User: The target is Endonuclease V from an unclassified Caudoviricetes virus: MTRINLVPPSELHDKHLRAEYFELPRVFTAVGKLVLKGRTPQHYAHFKEYRFGHGHVSFFYTRLNFLQTRFSLLVHELISRGVNVNRYSIVNSEIPFEWYGVWTPTQQDIDLSRSRINERLEQMGVL

The starting binder is an antibody Fv: VH: EVQLVQSGAEVKKPGESLKISCKGSGYNFARYFVAWVRQMPGKGLEWMGMIFAQFSITRYSPSFQGQVTISADKSITTAYLQWSSLKASDTAMYYCARLSEEGHRALEYWGQGTLVTVSS VL: DIVMTQTPLSSPVTLGQPASISCRSSQSIDPDSFYMSLSWLQQRPGQPPRLLIYKISNRYSGVPDRFSGSGAGTDFTLKISRVEAEDVGVYYCMQTDYGLSTFGGGTKVEIK

Predicted complex (target, then binder):
Amino acid sequence: MTRINLVPPSELHDKHLRAEYFELPRVFTAVGKLVLKGRTPQHYAHFKEYRFGHGHVSFFYTRLNFLQTRFSLLVHELISRGVNVNRYSIVNSEIPFEWYGVWTPTQQDIDLSRSRINERLEQMGVL
Amino acid sequence: EVQLVQSGAEVKKPGESLKISCKGSGYNFARYFVAWVRQMPGKGLEWMGMIFAQFSITRYSPSFQGQVTISADKSITTAYLQWSSLKASDTAMYYCARLSEEGHRALEYWGQGTLVTVSS
Amino acid sequence: DIVMTQTPLSSPVTLGQPASISCRSSQSIDPDSFYMSLSWLQQRPGQPPRLLIYKISNRYSGVPDRFSGSGAGTDFTLKISRVEAEDVGVYYCMQTDYGLSTFGGGTKVEIK
Repeated sequence: MTRINLVPPSELHDKHLRAEYFELPRVFTAVGKLVLKGRTPQHYAHFKEYRFGHGHVSFFYTRLNFLQTRFSLLVHELISRGVNVNRYSIVNSEIPFEWYGVWTPTQQDIDLSRSRINERLEQMGVL
Repeated sequence: EVQLVQSGAEVKKPGESLKISCKGSGYNFARYFVAWVRQMPGKGLEWMGMIFAQFSITRYSPSFQGQVTISADKSITTAYLQWSSLKASDTAMYYCARLSEEGHRALEYWGQGTLVTVSS
Repeated sequence: DIVMTQTPLSSPVTLGQPASISCRSSQSIDPDSFYMSLSWLQQRPGQPPRLLIYKISNRYSGVPDRFSGSGAGTDFTLKISRVEAEDVGVYYCMQTDYGLSTFGGGTKVEIK
């Protein structure tokens, strides 16, 4: 399952950083398939809030500019941890630019993301 | 074809400065770590540190932190190893090597070496 | 600091016979780790090192199948099933841990 965090990548545990790096590009693959089926951003306009569970990934379908920026931050953090990576950016010429919406998380969104990360750390026995 | 070509041998006196180079070609230089490895005469390999040129991110072995400077100039695809004041104990062969792509974490391509001789 | 201990220091071997080189790490290596790895290098006389094995057991491109790597935890082995004249040289294990690398002391393989 794809999870998009909102905390700075430097706050992520090694396993969560790696996971987000590999999972985030899947959103672009998913949108590419929707485009091929004739879907438009309007089909997903009802996903208005950052949340976990149902609608988490669908919220980002129309906010790909945010995800491109997020991905670059993940790459920088992996390099800072001494890890060389194969993918440095996400480019998909099949996706029309209308899907590349900008978005600025609220503090409430960031707090929700951090709370969820802390739950995962507790489940792993790290906290 | 990936190549790492190092600067030529050096003969220096203690207290002199030195900067040796490693020029990469055949790949996107700025997107790979380049490591420096020392081999003293008749001894094994020692990892000194590495640099990721795109972000100017360096990592040093604790044994070499503060002893050398690792840098890069991505416009000419070149990594550097530098001493501000050489000691006789710096006499060694110095290799550069490129770290592999993700998942491998190995020193995949190696330069030919630069012999540095420091004698009084 | 991570310590990599290799044994033996020297391995004189008759042509066509096997050689086995051992490497012990002071910390455990997770084979599925994205951030850690163990590799083996060969340095022939007068030459730069070259990569033989990465991620414990994967042969690098162009490396003959007589070379194999194995191990888990803190204990790792490089085997040469039938030593050839061209295999003379010094062999190093190398651990990478979050970008910091450490070499073993080396094992000299020579023909007797």

Where is the site?

Model: It spans the target's helical residues around D14–F22 and V75–R81, plus the loop G82–Y88. Numbering is sequential along each chain, not an antibody scheme. All structures and outcomes here are computed, and none is confirmed by experiment.

User: With the start as the reference, what does heavy-chain F52P do?

Model: In CDR-H2, F52 rests against target I79 and Y88. Predicted affinity falls sharply with proline. The mutant cannot be placed reliably, but it probably suffers from losing the aromatic ring, and proline may also distort the loop.

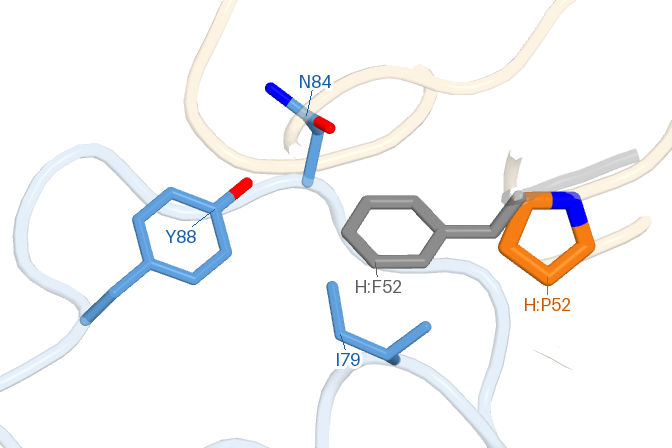
Heavy-chain F52P is laid onto the reference pose, with the old side chain gray, the new one orange, and target I79, N84 and Y88 blue. Only one of the repeated predictions is pictured each time, with dashes for its possible hydrogen bonds; some don't hold up in repeat predictions, and the text doesn't count them.

User: What about heavy-chain E102F?

Model: This CDR-H3 glutamate hydrogen-bonds to target Y21 and the N86 backbone, and touches F22, V85 and N86. The mutant ranks about the same and is not kept. Phenylalanine loses both bonds but covers target F22, N84, V85 and N86, so packing may compensate.

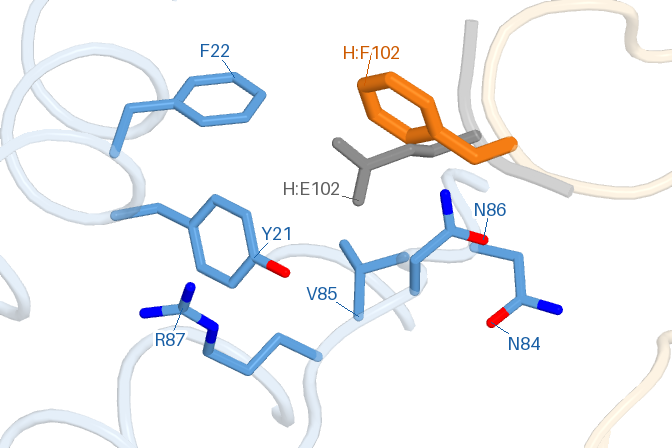
Heavy-chain E102F is shown with target Y21, F22 and N84–R87.

User: And heavy-chain A30S with R105G?

Model: A30 in CDR-H1 has no stable target contact, while R105 in CDR-H3 hydrogen-bonds to the target N84 backbone. Predicted affinity is essentially unchanged, so the reference stays. Neither new residue engages the target steadily. Two interactions appear elsewhere and may offset the loss: a heavy-chain F33 backbone bond to target N84, and a salt bridge from light-chain D32 to target R18.

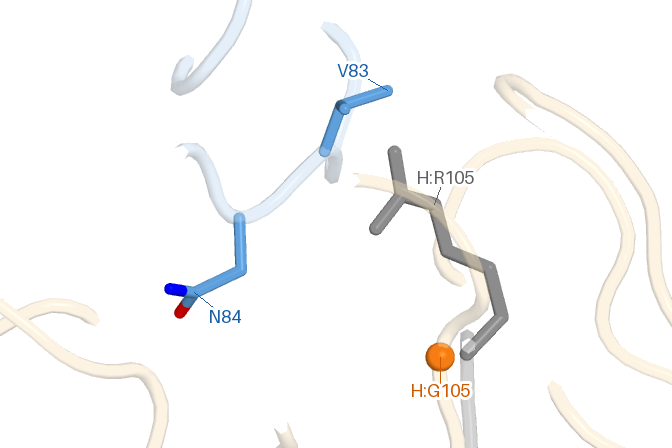
Heavy-chain R105G appears beside target V83 and N84.

User: How do heavy-chain F55D and E101S fare together?

Model: F55 in CDR-H2 lies on target H76 and I79, and E101 in CDR-H3 only grazes target N84 and N86. The pair ranks far lower, with no dependable binding geometry. Placing a charge beside hydrophobic target I79 is a plausible cause, though neither mutation is tested alone.

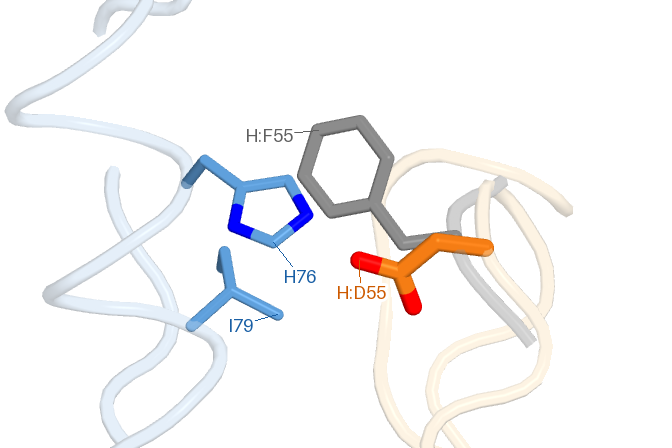
Heavy-chain F55D is laid onto the reference pose near target H76 and I79.

User: What happens with heavy-chain F52H?

Model: This again replaces the ring touching target I79 and Y88. Predicted affinity rises, and the mutant becomes the reference. Histidine keeps both contacts and hydrogen-bonds to target Y88, suggesting that a compact polar ring suits this spot. Heavy-chain F33 also gains packing against target V83 and a backbone bond to target N84, while heavy-chain Q54 meets target Y88.

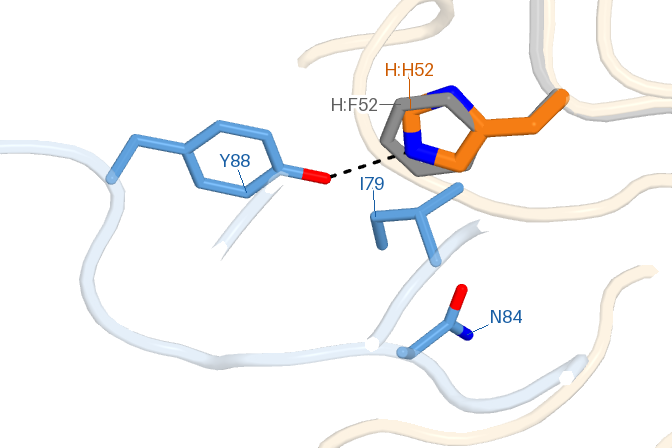
Heavy-chain F52H is shown with target I79, N84 and Y88.

User: And heavy-chain R31Y?

Model: R31 in CDR-H1 leans on target Y88 and bonds to it through its own backbone. Tyrosine brings a large decrease in predicted affinity. No trustworthy pose emerges to explain it, but a rigid ring may fit poorly where flexible arginine can adapt.

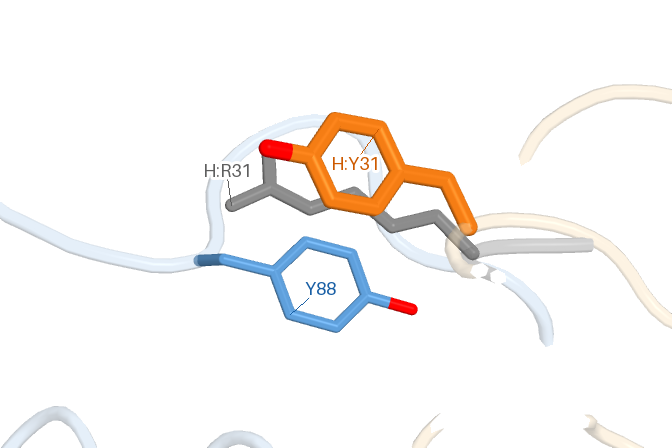
Heavy-chain R31Y is laid onto the reference pose beside target Y88.

User: What about heavy-chain Q54K with light-chain Y98R?

Model: Q54 in CDR-H2 touches target Y88, and Y98 in CDR-L3 touches and hydrogen-bonds to target D14. This mutant ranks higher, so both mutations join the reference. Lysine retains the contact with target Y88, while arginine forms a salt bridge with target D14 despite lying near the target's positive R81. That charge pairing may explain the gain, but the two contributions cannot be separated.

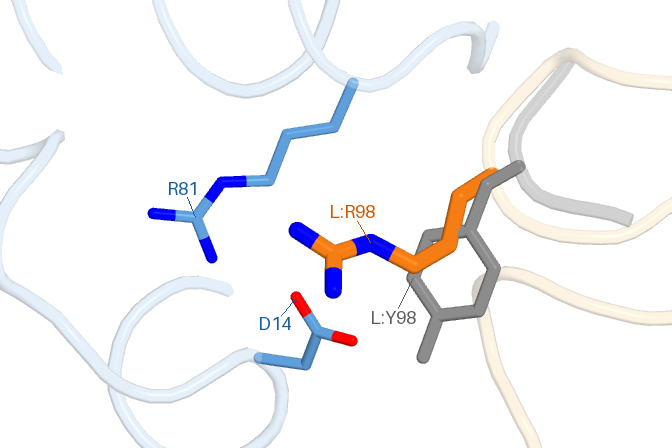
Light-chain Y98R appears with target D14 and R81.

User: What do heavy-chain F33K and H52N do?

Model: F33 in CDR-H1 covers target I79, G82 and V83 and makes a backbone bond to N84. Heavy-chain H52 touches target I79 and bonds to Y88. Predicted affinity falls steeply, and the pose becomes uncertain. Removing both rings probably strips away much of the packing around target I79.

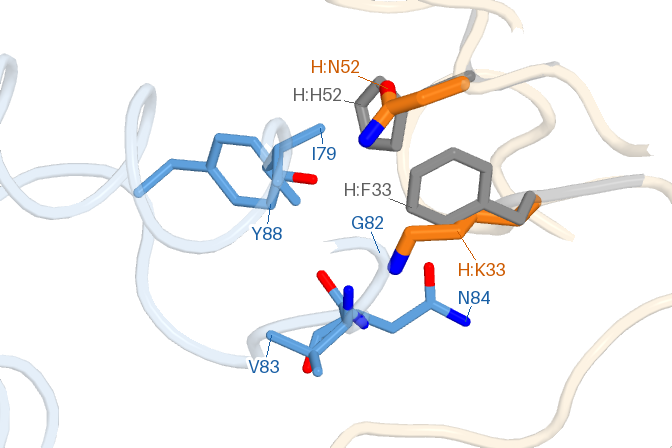
Heavy-chain F33K and H52N are laid onto the reference pose near target I79, G82, V83, N84 and Y88.

User: And heavy-chain Y32L with F55Q?

Model: Y32 in CDR-H1 just brushes target N84, while heavy-chain F55 now contacts target V75, H76, I79 and Y88. The ranking hardly moves, and the reference stands. Leucine settles against target N84, glutamine hydrogen-bonds to target H76 while still touching I79, and heavy-chain I57 also reaches target H76. These contacts may balance the lost aromatic surface.

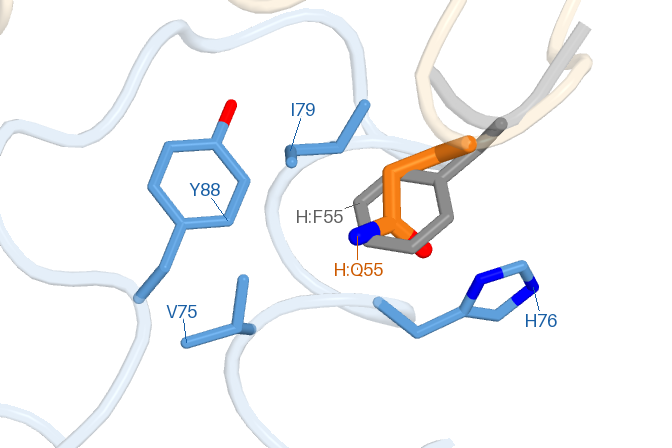
Heavy-chain F55Q is shown with target V75, H76, I79 and Y88.

User: How about heavy-chain F33Y with light-chain F34W?

Model: Heavy-chain F33 sits over target I79, G82 and V83, and F34 in CDR-L1 nestles among target R18, F22, L78 and V83. Together the mutations decrease predicted affinity. Tryptophan keeps its position's contacts and adds target Y21. Tyrosine bonds to the target I79 backbone but loses V83 and N84. Heavy-chain M50 also leaves target G82, and heavy-chain L99 loses its backbone bond to target N84. Either larger ring could be disturbing the fit against the target loop.

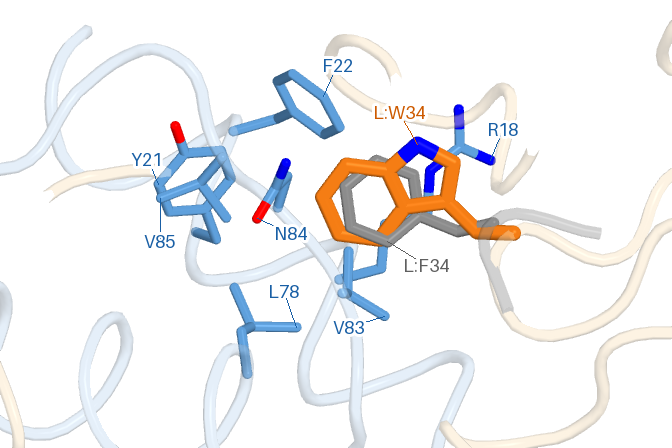
Light-chain F34W appears among target R18, Y21, F22, L78 and V83.

User: What does heavy-chain F33S do alone?

Model: It removes the ring covering target I79, G82 and V83. The mutant ranks far lower. Serine only skims target N84, and the heavy-chain L99 backbone bond to that residue disappears. The ring therefore seems to provide central packing that a small polar side chain cannot.

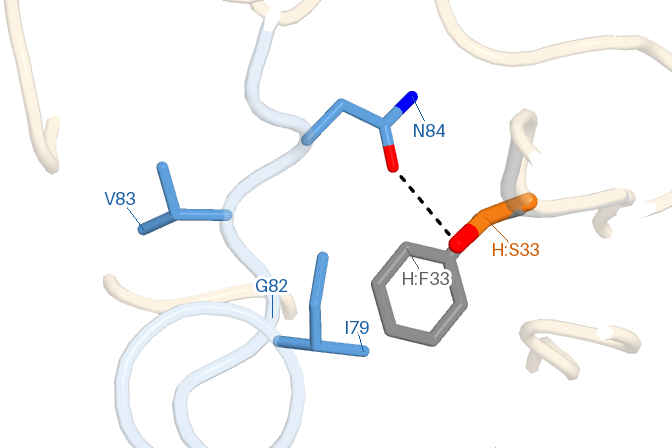
Heavy-chain F33S is shown with target I79, G82, V83 and N84.

User: And heavy-chain H52Y?

Model: The histidine touches target I79 and Y88 and hydrogen-bonds to the latter. With tyrosine, predicted affinity falls. The new ring contacts only target I79. Heavy-chain F33 loses target V83 and N84, and heavy-chain F55 loses target V75, although heavy-chain R31 and R59 gain bonds to target N84 and R81, respectively. Tyrosine is probably too long for a space that accepts phenylalanine and favors histidine.

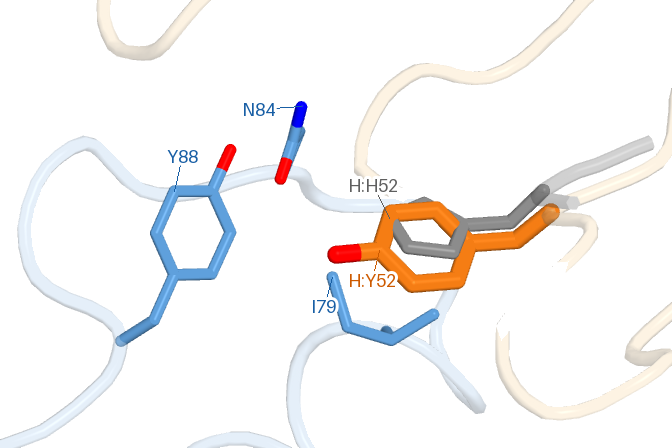
Heavy-chain H52Y appears with target I79, N84 and Y88.

User: What about heavy-chain S100F?

Model: S100 in CDR-H3 uses its backbone to hydrogen-bond to target N84. This mutant ranks lower. Phenylalanine finds no lasting target contact, and the backbone bonds from heavy-chain positions 33, 99 and 100 to target N84 vanish. Heavy-chain F33 shifts its packing from target V83 to N84, while heavy-chain R31 and R59 again gain bonds to target N84 and R81. The added bulk likely reshapes the binder around the target loop.

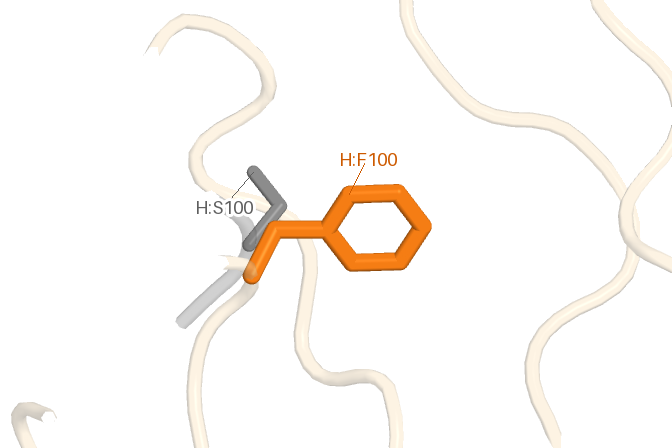
Heavy-chain S100F is shown in close-up.

User: And heavy-chain R31G with I57R?

Model: R31 has packing and a backbone bond with target Y88, and I57 in CDR-H2 touches target I79 and S80. Predicted affinity decreases. Glycine keeps only the backbone bond, while the new arginine retains its position's contacts and bonds to target H76. Lost packing against target Y88 may be responsible, but either mutation could contribute.

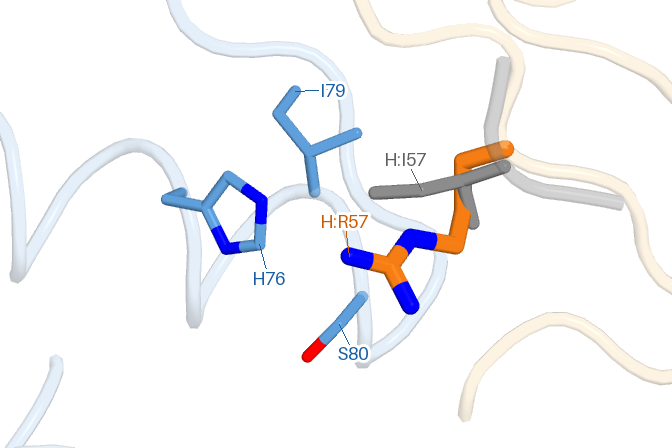
Heavy-chain I57R appears beside target H76, I79 and S80.

User: Which design ranks highest overall?

Model: The reference carrying heavy-chain F52H and Q54K and light-chain Y98R, which ranks far higher than the start and has a confidently predicted interface: VH: EVQLVQSGAEVKKPGESLKISCKGSGYNFARYFVAWVRQMPGKGLEWMGMIHAKFSITRYSPSFQGQVTISADKSITTAYLQWSSLKASDTAMYYCARLSEEGHRALEYWGQGTLVTVSS VL: DIVMTQTPLSSPVTLGQPASISCRSSQSIDPDSFYMSLSWLQQRPGQPPRLLIYKISNRYSGVPDRFSGSGAGTDFTLKISRVEAEDVGVYYCMQTDRGLSTFGGGTKVEIK

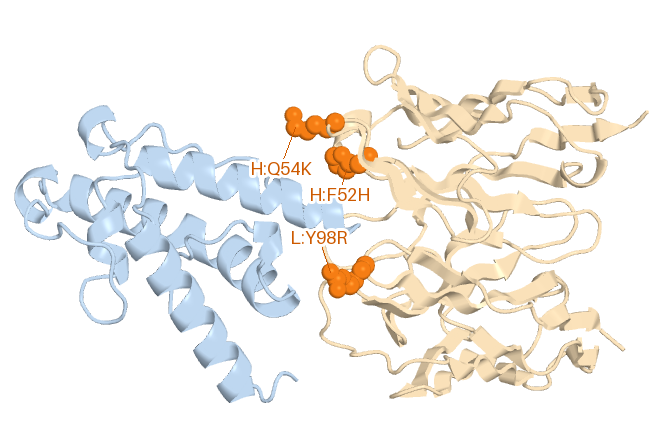
The whole complex shows the target in pale blue and the binder in pale orange, with side chains that differ from the start as orange spheres.

User: What does this target want from a binder?

Model: The predictions favor closely fitted rings around target I79 and Y88: phenylalanine at heavy-chain 33 and hydrogen-bonding histidine at heavy-chain 52, flanked by heavy-chain R31, F55 and I57. They also favor backbone bonds to target N84, with a small residue at heavy-chain 100. Light-chain F34 and Y35 supply aromatic packing around target L78, and arginine at light-chain 98 appears to suit target D14, though it is assessed only alongside heavy-chain Q54K.

Heavy-chain 102 tolerates phenylalanine, and heavy-chain R105G and F55Q are each tolerated within their pairs. On the heavy chain, the predictions argue against serine at 33, proline or tyrosine at 52, tyrosine at 31 and phenylalanine at 100. Paired mutations suggest, less firmly, avoiding lysine at heavy-chain 33, aspartate at heavy-chain 55, and enlarging the rings at heavy-chain 33 and light-chain 34 together.